The target is the signal recognition particle 9 kDa protein from Heterotrichida.

Target sequence: MVKFRDWDEFSIKGWELATNNPESTRWLLKWNSHRGEFKVKVTSAKQTYTYSLSNFEAEFNKVKQFSLTMTRLLSHSEESKKTKKKQRSRQ

Starting nanobody (VHH), numbered sequentially along the chain: QVQLQESGGGLVQAGGSLRLSCAASGNISSIALMGWYRQAPGKEREFVAGIINDVSAYADSVKGRFTISRDNAKNTVYLQMNSLKPEDTAVYYCAAADSDYGEVYWGQGTQVTVSS

Here is the predicted structure of the unmutated complex.
């Protein structure tokens, strides 16, 4: 498990996981009530990357942007597989 | 809508260097994340390098040999490739992610061939 202190570095490494292994990559936003902090986690196969939010309100927009990008990366792989099987003759 | 245009590919001997460029145009105000991928014949596309603002990260296979950089005024990213090896031979693709809508854009690719 690799803990990042820089959000941008975490995002780039998360992007790497999602694009290289879209079928096995998942991410989540986790609340730790004992520590009073949110944590973002991206995991794929043997790799896990984490980032702890120091202030959720201040960092909310970054997490939102990350979530949208990850959704596209993971969904694009599924869309591509379905398109190859069915041929995109109708669109 | 965003268009990505790669350039700088070509044929180079092992141990040589190349510099790839990717210019972004169109509705680029929300592009935050740019990067490079590559696909060798018969293999799946793999991540090479990415950059957000001044922060960069690399695939392990290219770390120490490749450098990604960004010129925000020109909306262009560069990939400096040094100490090239035959296994670096691939089509290199530029990619950009729109942070507002989650769209991912891909260039058409540029061929890099490293001869032994």
């Amino acid at each position: 498990m690799v803990k990042f202190r820089d959000w941008d570095e975490f995002s780039i490494k998360g992007w790497e996981l999602a694009t290289n292994n879209p079928e096995s990559t998942r991410w989540l936003l986790k609340w730790n009530s004992h520590r009073g902090e949110f944590k973002v986690k991206v995991t794929s196969a043997k790799q896990t990357y984490t980032y702890s939010l120091s202030n959720f309100e201040a960092e909310f927009n970054k997490v939102k942007q990350f979530s949208l990008t990850m959704t596209r990366l993971l969904s694009h792989s599924e869309e591509s597989k379905k398109t190859k099987k069915k041929q995109r003759s109708r669109q | 809508q965003v268009q990505l245009q790669e350039s700088g590919g070509g044929l180079v001997q092992a141990g040589g260097s190349l510099r790839l460029s990717c210019a972004a145009s169109g509705n680029i105000s929300s592009i935050a994340l740019m990067g490079w991928y590559r696909q060798a014949p018969g293999k799946e596309r793999e991540f090479v390098a990415g950059i957000i603002n001044d922060v960069s990260a690399y695939a392990d296979s290219v770390k120490g040999r490749f450098t990604i950089s960004r010129d925000n005024a020109k909306n262009t990213v560069y990939l400096q490739m040094n100490s090239l090896k035959p296994e670096d031979t691939a089509v290199y693709y530029c990619a950009a992610a729109d942070s507002d809508y989650g769209e991912v854009y891909w260039g058409q690719g540029t061929q890099v061939t490293v001869s032994s």

Everything said here about structures and binding comes from computational prediction, not from measurement.

Round 1 introduces p.Leu33Ile/p.Ala97Leu into the binder's CDR1 and CDR3, and the variant ranks worse than the starting design. Originally, Leu33 rests against target Trp15 and Ala97 grazes target Thr69. The variant cannot be placed reliably on the target, so no new contacts explain the decline. The starting design remains the incumbent, the best design so far.

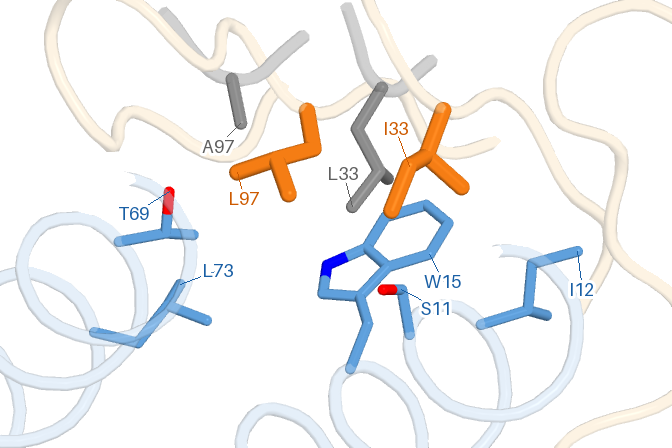
Binder p.Leu33Ile/p.Ala97Leu near target Ile12, Trp15, Thr69 and Leu73, with old side chains gray, new ones orange and target residues blue. The close-ups each come from a single predicted structure, whose polar contacts are dashed; some don't hold up in repeat predictions, and the text doesn't count them.

In round 2, the CDR3 substitution p.Ser99Gly is predicted to leave binding essentially unchanged. Ser99 lies against target Gln65, whereas glycine only skims Gln65 and Leu68, and the backbone of binder Tyr101 gains a hydrogen bond to target Arg72. The serine side chain appears to contribute little, but the substitution is not retained.

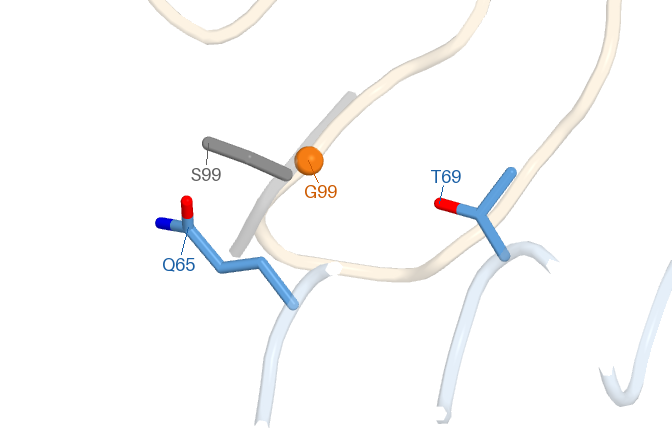
Binder p.Ser99Gly with target Gln65 and Thr69.

Round 3 combines p.Ile52Leu/p.Val104Thr, in CDR2 and CDR3, and is expected to enhance affinity. Leu52 keeps the contacts of isoleucine with target Asp8 and Ile12. Val104 touched target Leu73, while Thr104 lies against target Trp15 and Thr19 and hydrogen-bonds to both. Threonine resembles valine in shape but carries a hydroxyl, which plausibly suits these partners, although neither substitution is tested alone.

Target Asn20 gains contact with binder Tyr37 and a hydrogen bond to binder Arg45, while losing its bond to the binder's Phe47 backbone. Binder Ala57 and Tyr58 give up their packing and backbone bond, respectively, with target Lys13. The variant becomes the incumbent.

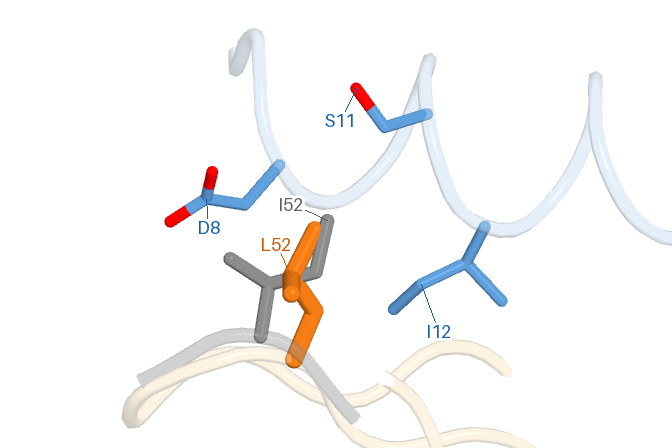
Binder p.Ile52Leu with target Asp8, Ser11 and Ile12.

With p.Ile51Leu/p.Ala97Ser, in CDR2 and CDR3, round 4 scores far below the incumbent. Ile51 has only marginal contact with target Ile12, and Ala97 now sits against target Trp15. No dependable complex emerges for the variant. A hydroxyl may be poorly suited to that aromatic surface, or leucine may disturb CDR2, and both substitutions are dropped.

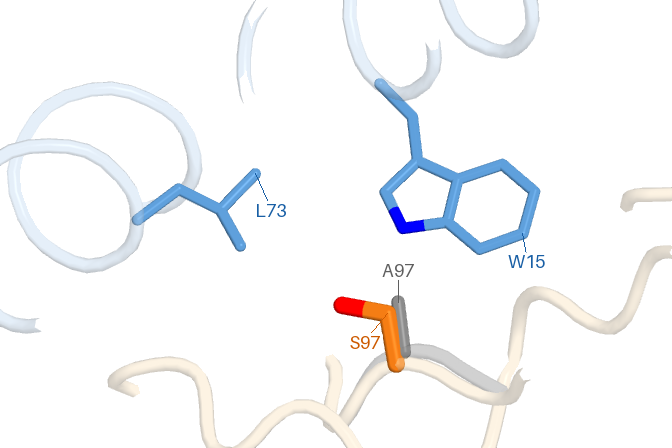
Binder p.Ala97Ser, overlaid on the earlier design's pose, with target Trp15 and Leu73.

The round 5 variant, p.Ser56Asn in CDR2, is expected to be a much weaker binder and is discarded. Ser56 merely brushes target Ile12, yet with asparagine the binding mode becomes uncertain. So slight a contact does not account for the effect, which might instead involve the loop's conformation.

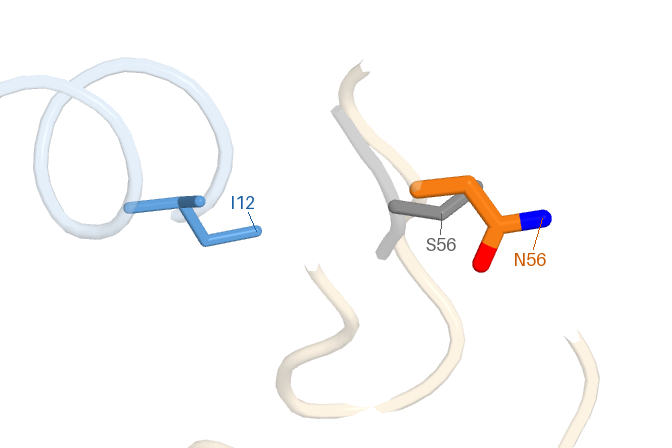
Binder p.Ser56Asn with target Ile12.

Round 6 tests p.Gly50Phe/p.Ser99Tyr, in CDR2 and CDR3, a pair predicted to weaken binding sharply. In the incumbent, Gly50 just reaches target Ile12, and Ser99 lightly contacts target Gln65 and Thr69. The variant has no reliable placement and is rejected. Either aromatic ring could crowd a site where the binder already approaches the target closely.

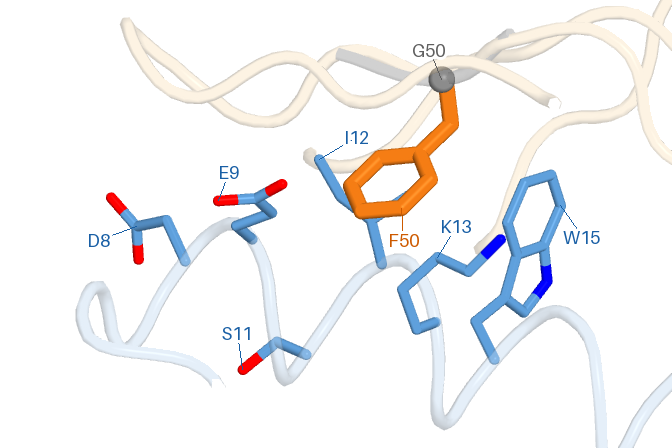
Binder p.Gly50Phe, overlaid on the earlier design's pose, with target Asp8, Ser11, Ile12 and Trp15.

In round 7, p.Ser56Ala/p.Asp100Ser, again in CDR2 and CDR3, ranks about level with the incumbent, which stays. Ala56 preserves the faint contact with target Ile12. The backbone hydrogen bond from Asp100 to target Arg72 gives way to glancing contacts of Ser100 with Gln65 and Arg72. Neither that bond nor the acidic side chain seems essential.

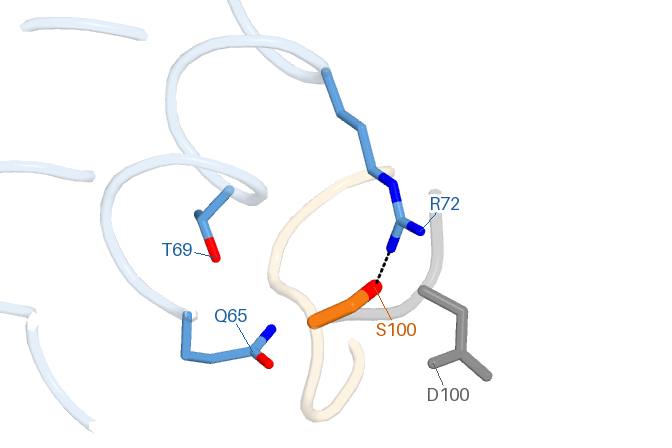
Binder p.Asp100Ser with target Gln65, Thr69 and Arg72.

Round 8 applies p.Leu33Ile alone in CDR1, and the substitution is predicted to strengthen binding. Like leucine, isoleucine nestles against target Ile12 and Trp15. New hydrogen bonds appear elsewhere, from binder Arg45 to the backbone of target Thr19 and from the binder's Ser99 backbone to target Gln65 and Thr69. The β-branched side chain may seat the binder better on this hydrophobic patch, at least without the partner and background it had in round 1. This variant is the new incumbent.

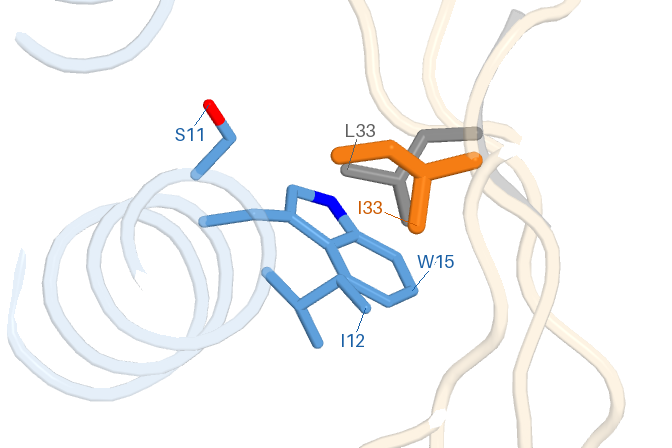
Binder p.Leu33Ile with target Ser11, Ile12 and Trp15.

The CDR2 and CDR3 substitutions of round 9, p.Leu52Tyr/p.Thr104His, are expected to reduce affinity. Tyr52 adds target Ser11 to the Asp8 and Ile12 contacts of leucine. His104 touches target Trp15, Thr19 and Leu73 but lacks the hydrogen bonds of threonine. Binder Ile33 and Asn53 gain packing with target Ser11 and Asp8, respectively, while the backbone bonds of binder Arg45 to target Asn20 and of binder Ser99 to target Gln65 and Thr69 disappear. Broader contact apparently fails to repay the lost bonds, and the pair is set aside.

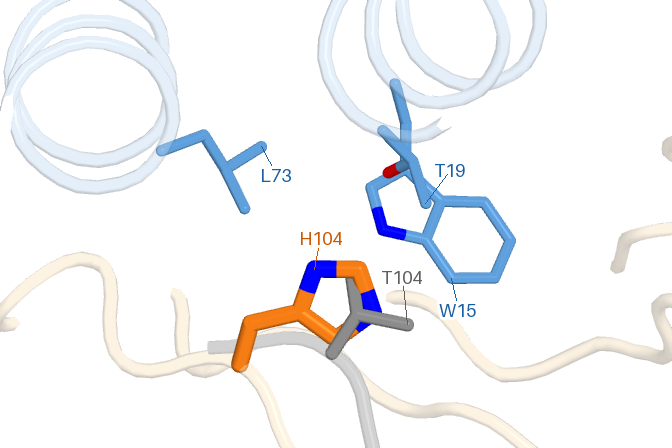
Binder p.Thr104His with target Trp15, Thr19 and Leu73.

Round 10 makes the CDR1 substitution p.Ile33Gln, which ranks far worse and is not kept. The contacts of isoleucine with target Ile12 and Trp15 give way to an unresolved binding mode. A polar amide is probably costly to bury against these hydrophobic residues.

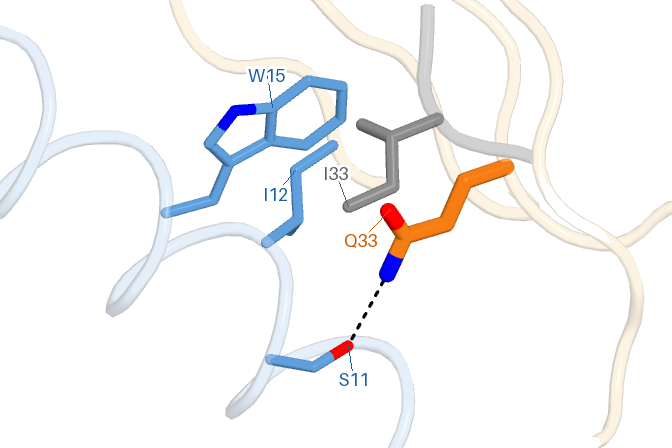
Binder p.Ile33Gln with target Ser11, Ile12 and Trp15.

For round 11, p.Tyr58Ser/p.Ala97Ile in CDR2 and CDR3, the outcome is a score far below the incumbent's. Tyr58 grazes target Lys13, whereas Ser58 has no consistent partner. Ile97 meets target Trp15 as alanine does, but binder Arg45 loses its bond to the backbone of target Thr19 and its own backbone bond to target Asn20. Branching close to the backbone at 97 may shift the binder, or Tyr58 may support its fold. Neither substitution is carried forward.

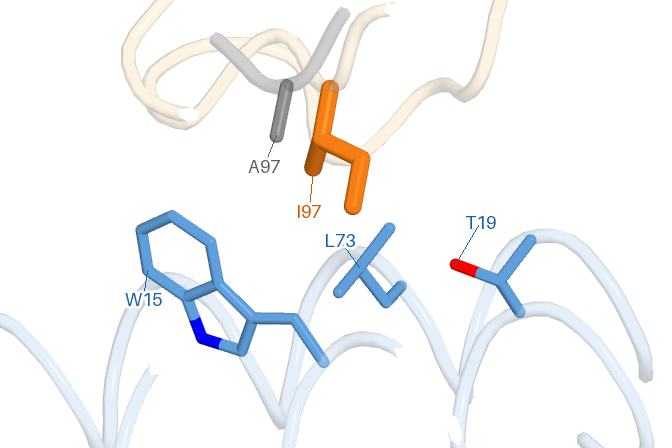
Binder p.Ala97Ile with target Trp15, Thr19 and Leu73.

Round 12 pairs p.Ile33Gly/p.Ala95Met, in CDR1 and CDR3, and the result is expected to be a far weaker binder. Both original residues contact target Trp15, and Ile33 also covers target Ile12. The variant finds no credible placement and is abandoned. Glycine removes hydrophobic surface and methionine may overfill the space beside Trp15, so either could be responsible.

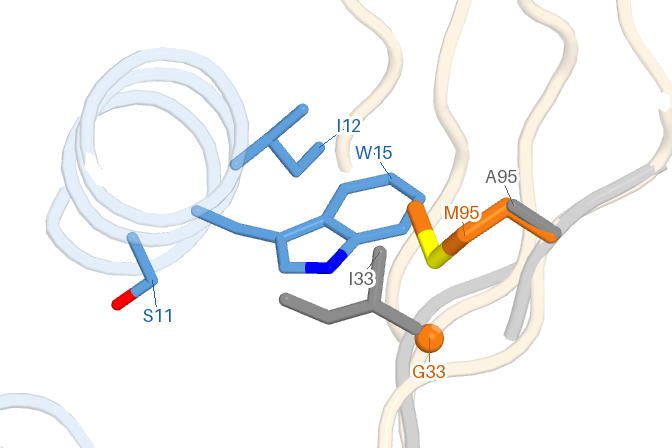
Binder p.Ile33Gly/p.Ala95Met, overlaid on the earlier design's pose, with target Ser11, Ile12 and Trp15.

In round 13, p.Leu52Arg/p.Glu103Asp, in CDR2 and CDR3, is expected to make little difference to affinity. Arg52 retains contact with target Asp8 and Ile12, adding a salt bridge to Asp8 and a hydrogen bond to Ser11, and binder Asn53 also settles against Asp8. Glu103 lies against target His76, but the shorter aspartate only skims Leu73 and His76, and the backbone bond between binder Gly102 and target Leu73 is lost. Gains and losses may cancel, and the incumbent stands.

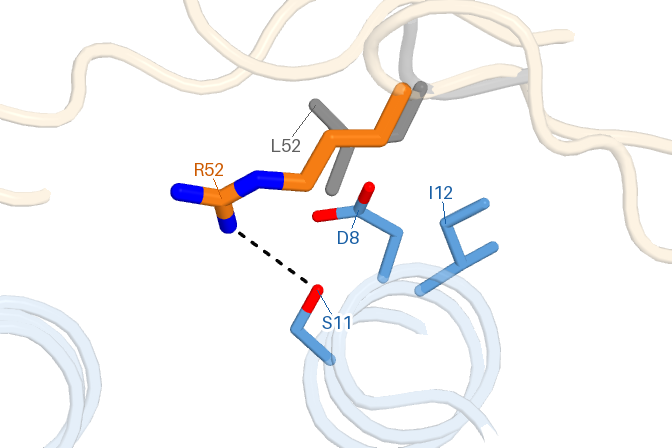
Binder p.Leu52Arg with target Asp8, Ser11 and Ile12.

Round 14 places p.Ala97Leu/p.Tyr101Arg in CDR3, and the variant scores above the incumbent and replaces it. Ala97 contacts only target Trp15, while Leu97 also reaches target Thr69 and Leu73. Arg101 stays peripheral, brushing target His76 as well as the Arg72 that tyrosine grazed, and the binder's Ser99 backbone loses its bond to target Gln65. Fuller hydrophobic packing by leucine is a plausible explanation, though it is not isolated. The same leucine was part of the lower-ranked round 1 variant, so its value may depend on the surrounding residues.

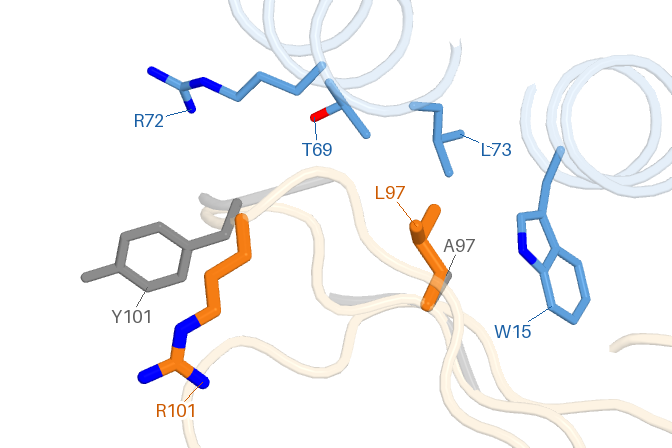
Binder p.Ala97Leu/p.Tyr101Arg with target Trp15, Thr69, Arg72 and Leu73.

The CDR2 pair in round 15, p.Val55Ser/p.Ser56Thr, scores about the same as the incumbent. Val55 lies against target Asp6, Asp8 and Glu9, whereas Ser55 hydrogen-bonds to Asp6 and stays against Asp8. Thr56 adds a faint contact with target Glu9 to that with Ile12, and the binder's Ser99 backbone regains its bond to target Gln65. This acidic edge appears to accept either packing or hydrogen bonding, and the pair is not adopted.

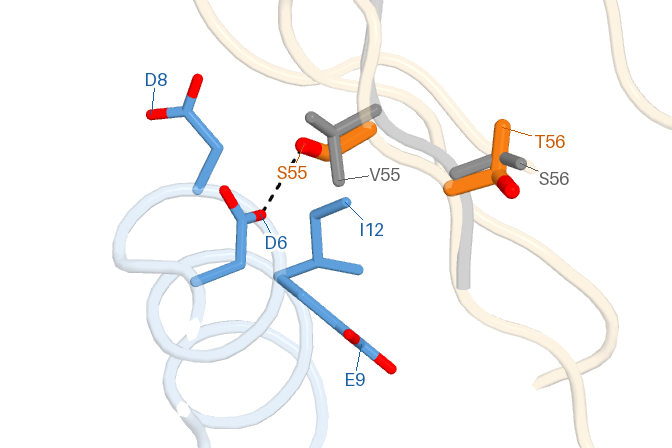
Binder p.Val55Ser/p.Ser56Thr with target Asp6, Asp8, Glu9 and Ile12.

Round 16 introduces p.Glu103Leu in CDR3, which is predicted neither to strengthen nor to weaken binding appreciably. Leucine rests against target His76 just as glutamate does, suggesting that charge is unimportant here. The incumbent is unchanged.

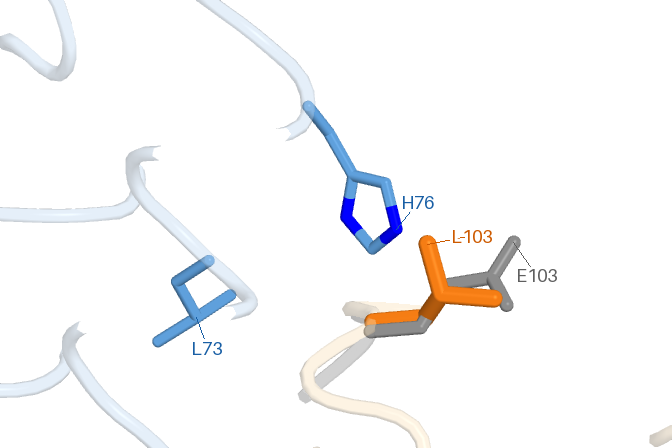
Binder p.Glu103Leu with target Leu73 and His76.

The best design overall is the round 14 variant, which carries p.Leu33Ile/p.Ile52Leu/p.Ala97Leu/p.Tyr101Arg/p.Val104Thr. It ranks far better than the starting design, and its interface is predicted with confidence.

Final sequence: QVQLQESGGGLVQAGGSLRLSCAASGNISSIAIMGWYRQAPGKEREFVAGILNDVSAYADSVKGRFTISRDNAKNTVYLQMNSLKPEDTAVYYCAALDSDRGETYWGQGTQVTVSS

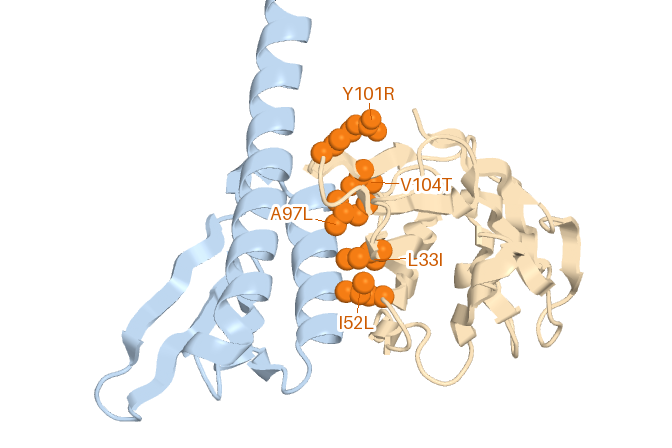
The whole final complex, with the target pale blue, the binder pale orange and side chains that differ from the start shown as orange spheres.

The predictions favor a binder that closely covers the helical surface around target Ile12 and Trp15. Isoleucine is preferred at binder position 33, with Tyr37, Phe47 and Ala95 also lining this patch, and leucine at 97 extends the coverage to target Thr69 and Leu73. The favored polar contacts join a small hydroxyl side chain at binder 104 to target Trp15 and Thr19, binder Arg45 to target Thr19 and Asn20, and the CDR3 backbone to target Thr69, Arg72, Leu73 and His76. Binder Leu52, Asn53 and Val55 cover the region around target Asp8. Binder positions 55, 100 and 103 appear tolerant, and an added salt bridge from 52 brings no net gain in the pair tested.

The predictions argue against glutamine at binder 33 and asparagine at 56. Less certainly, because they occur only in pairs, they also disfavor glycine at 33, bulky residues at 50, 95 or 99, serine or isoleucine at 97, leucine at 51, serine at 58, and tyrosine at 52 with histidine at 104.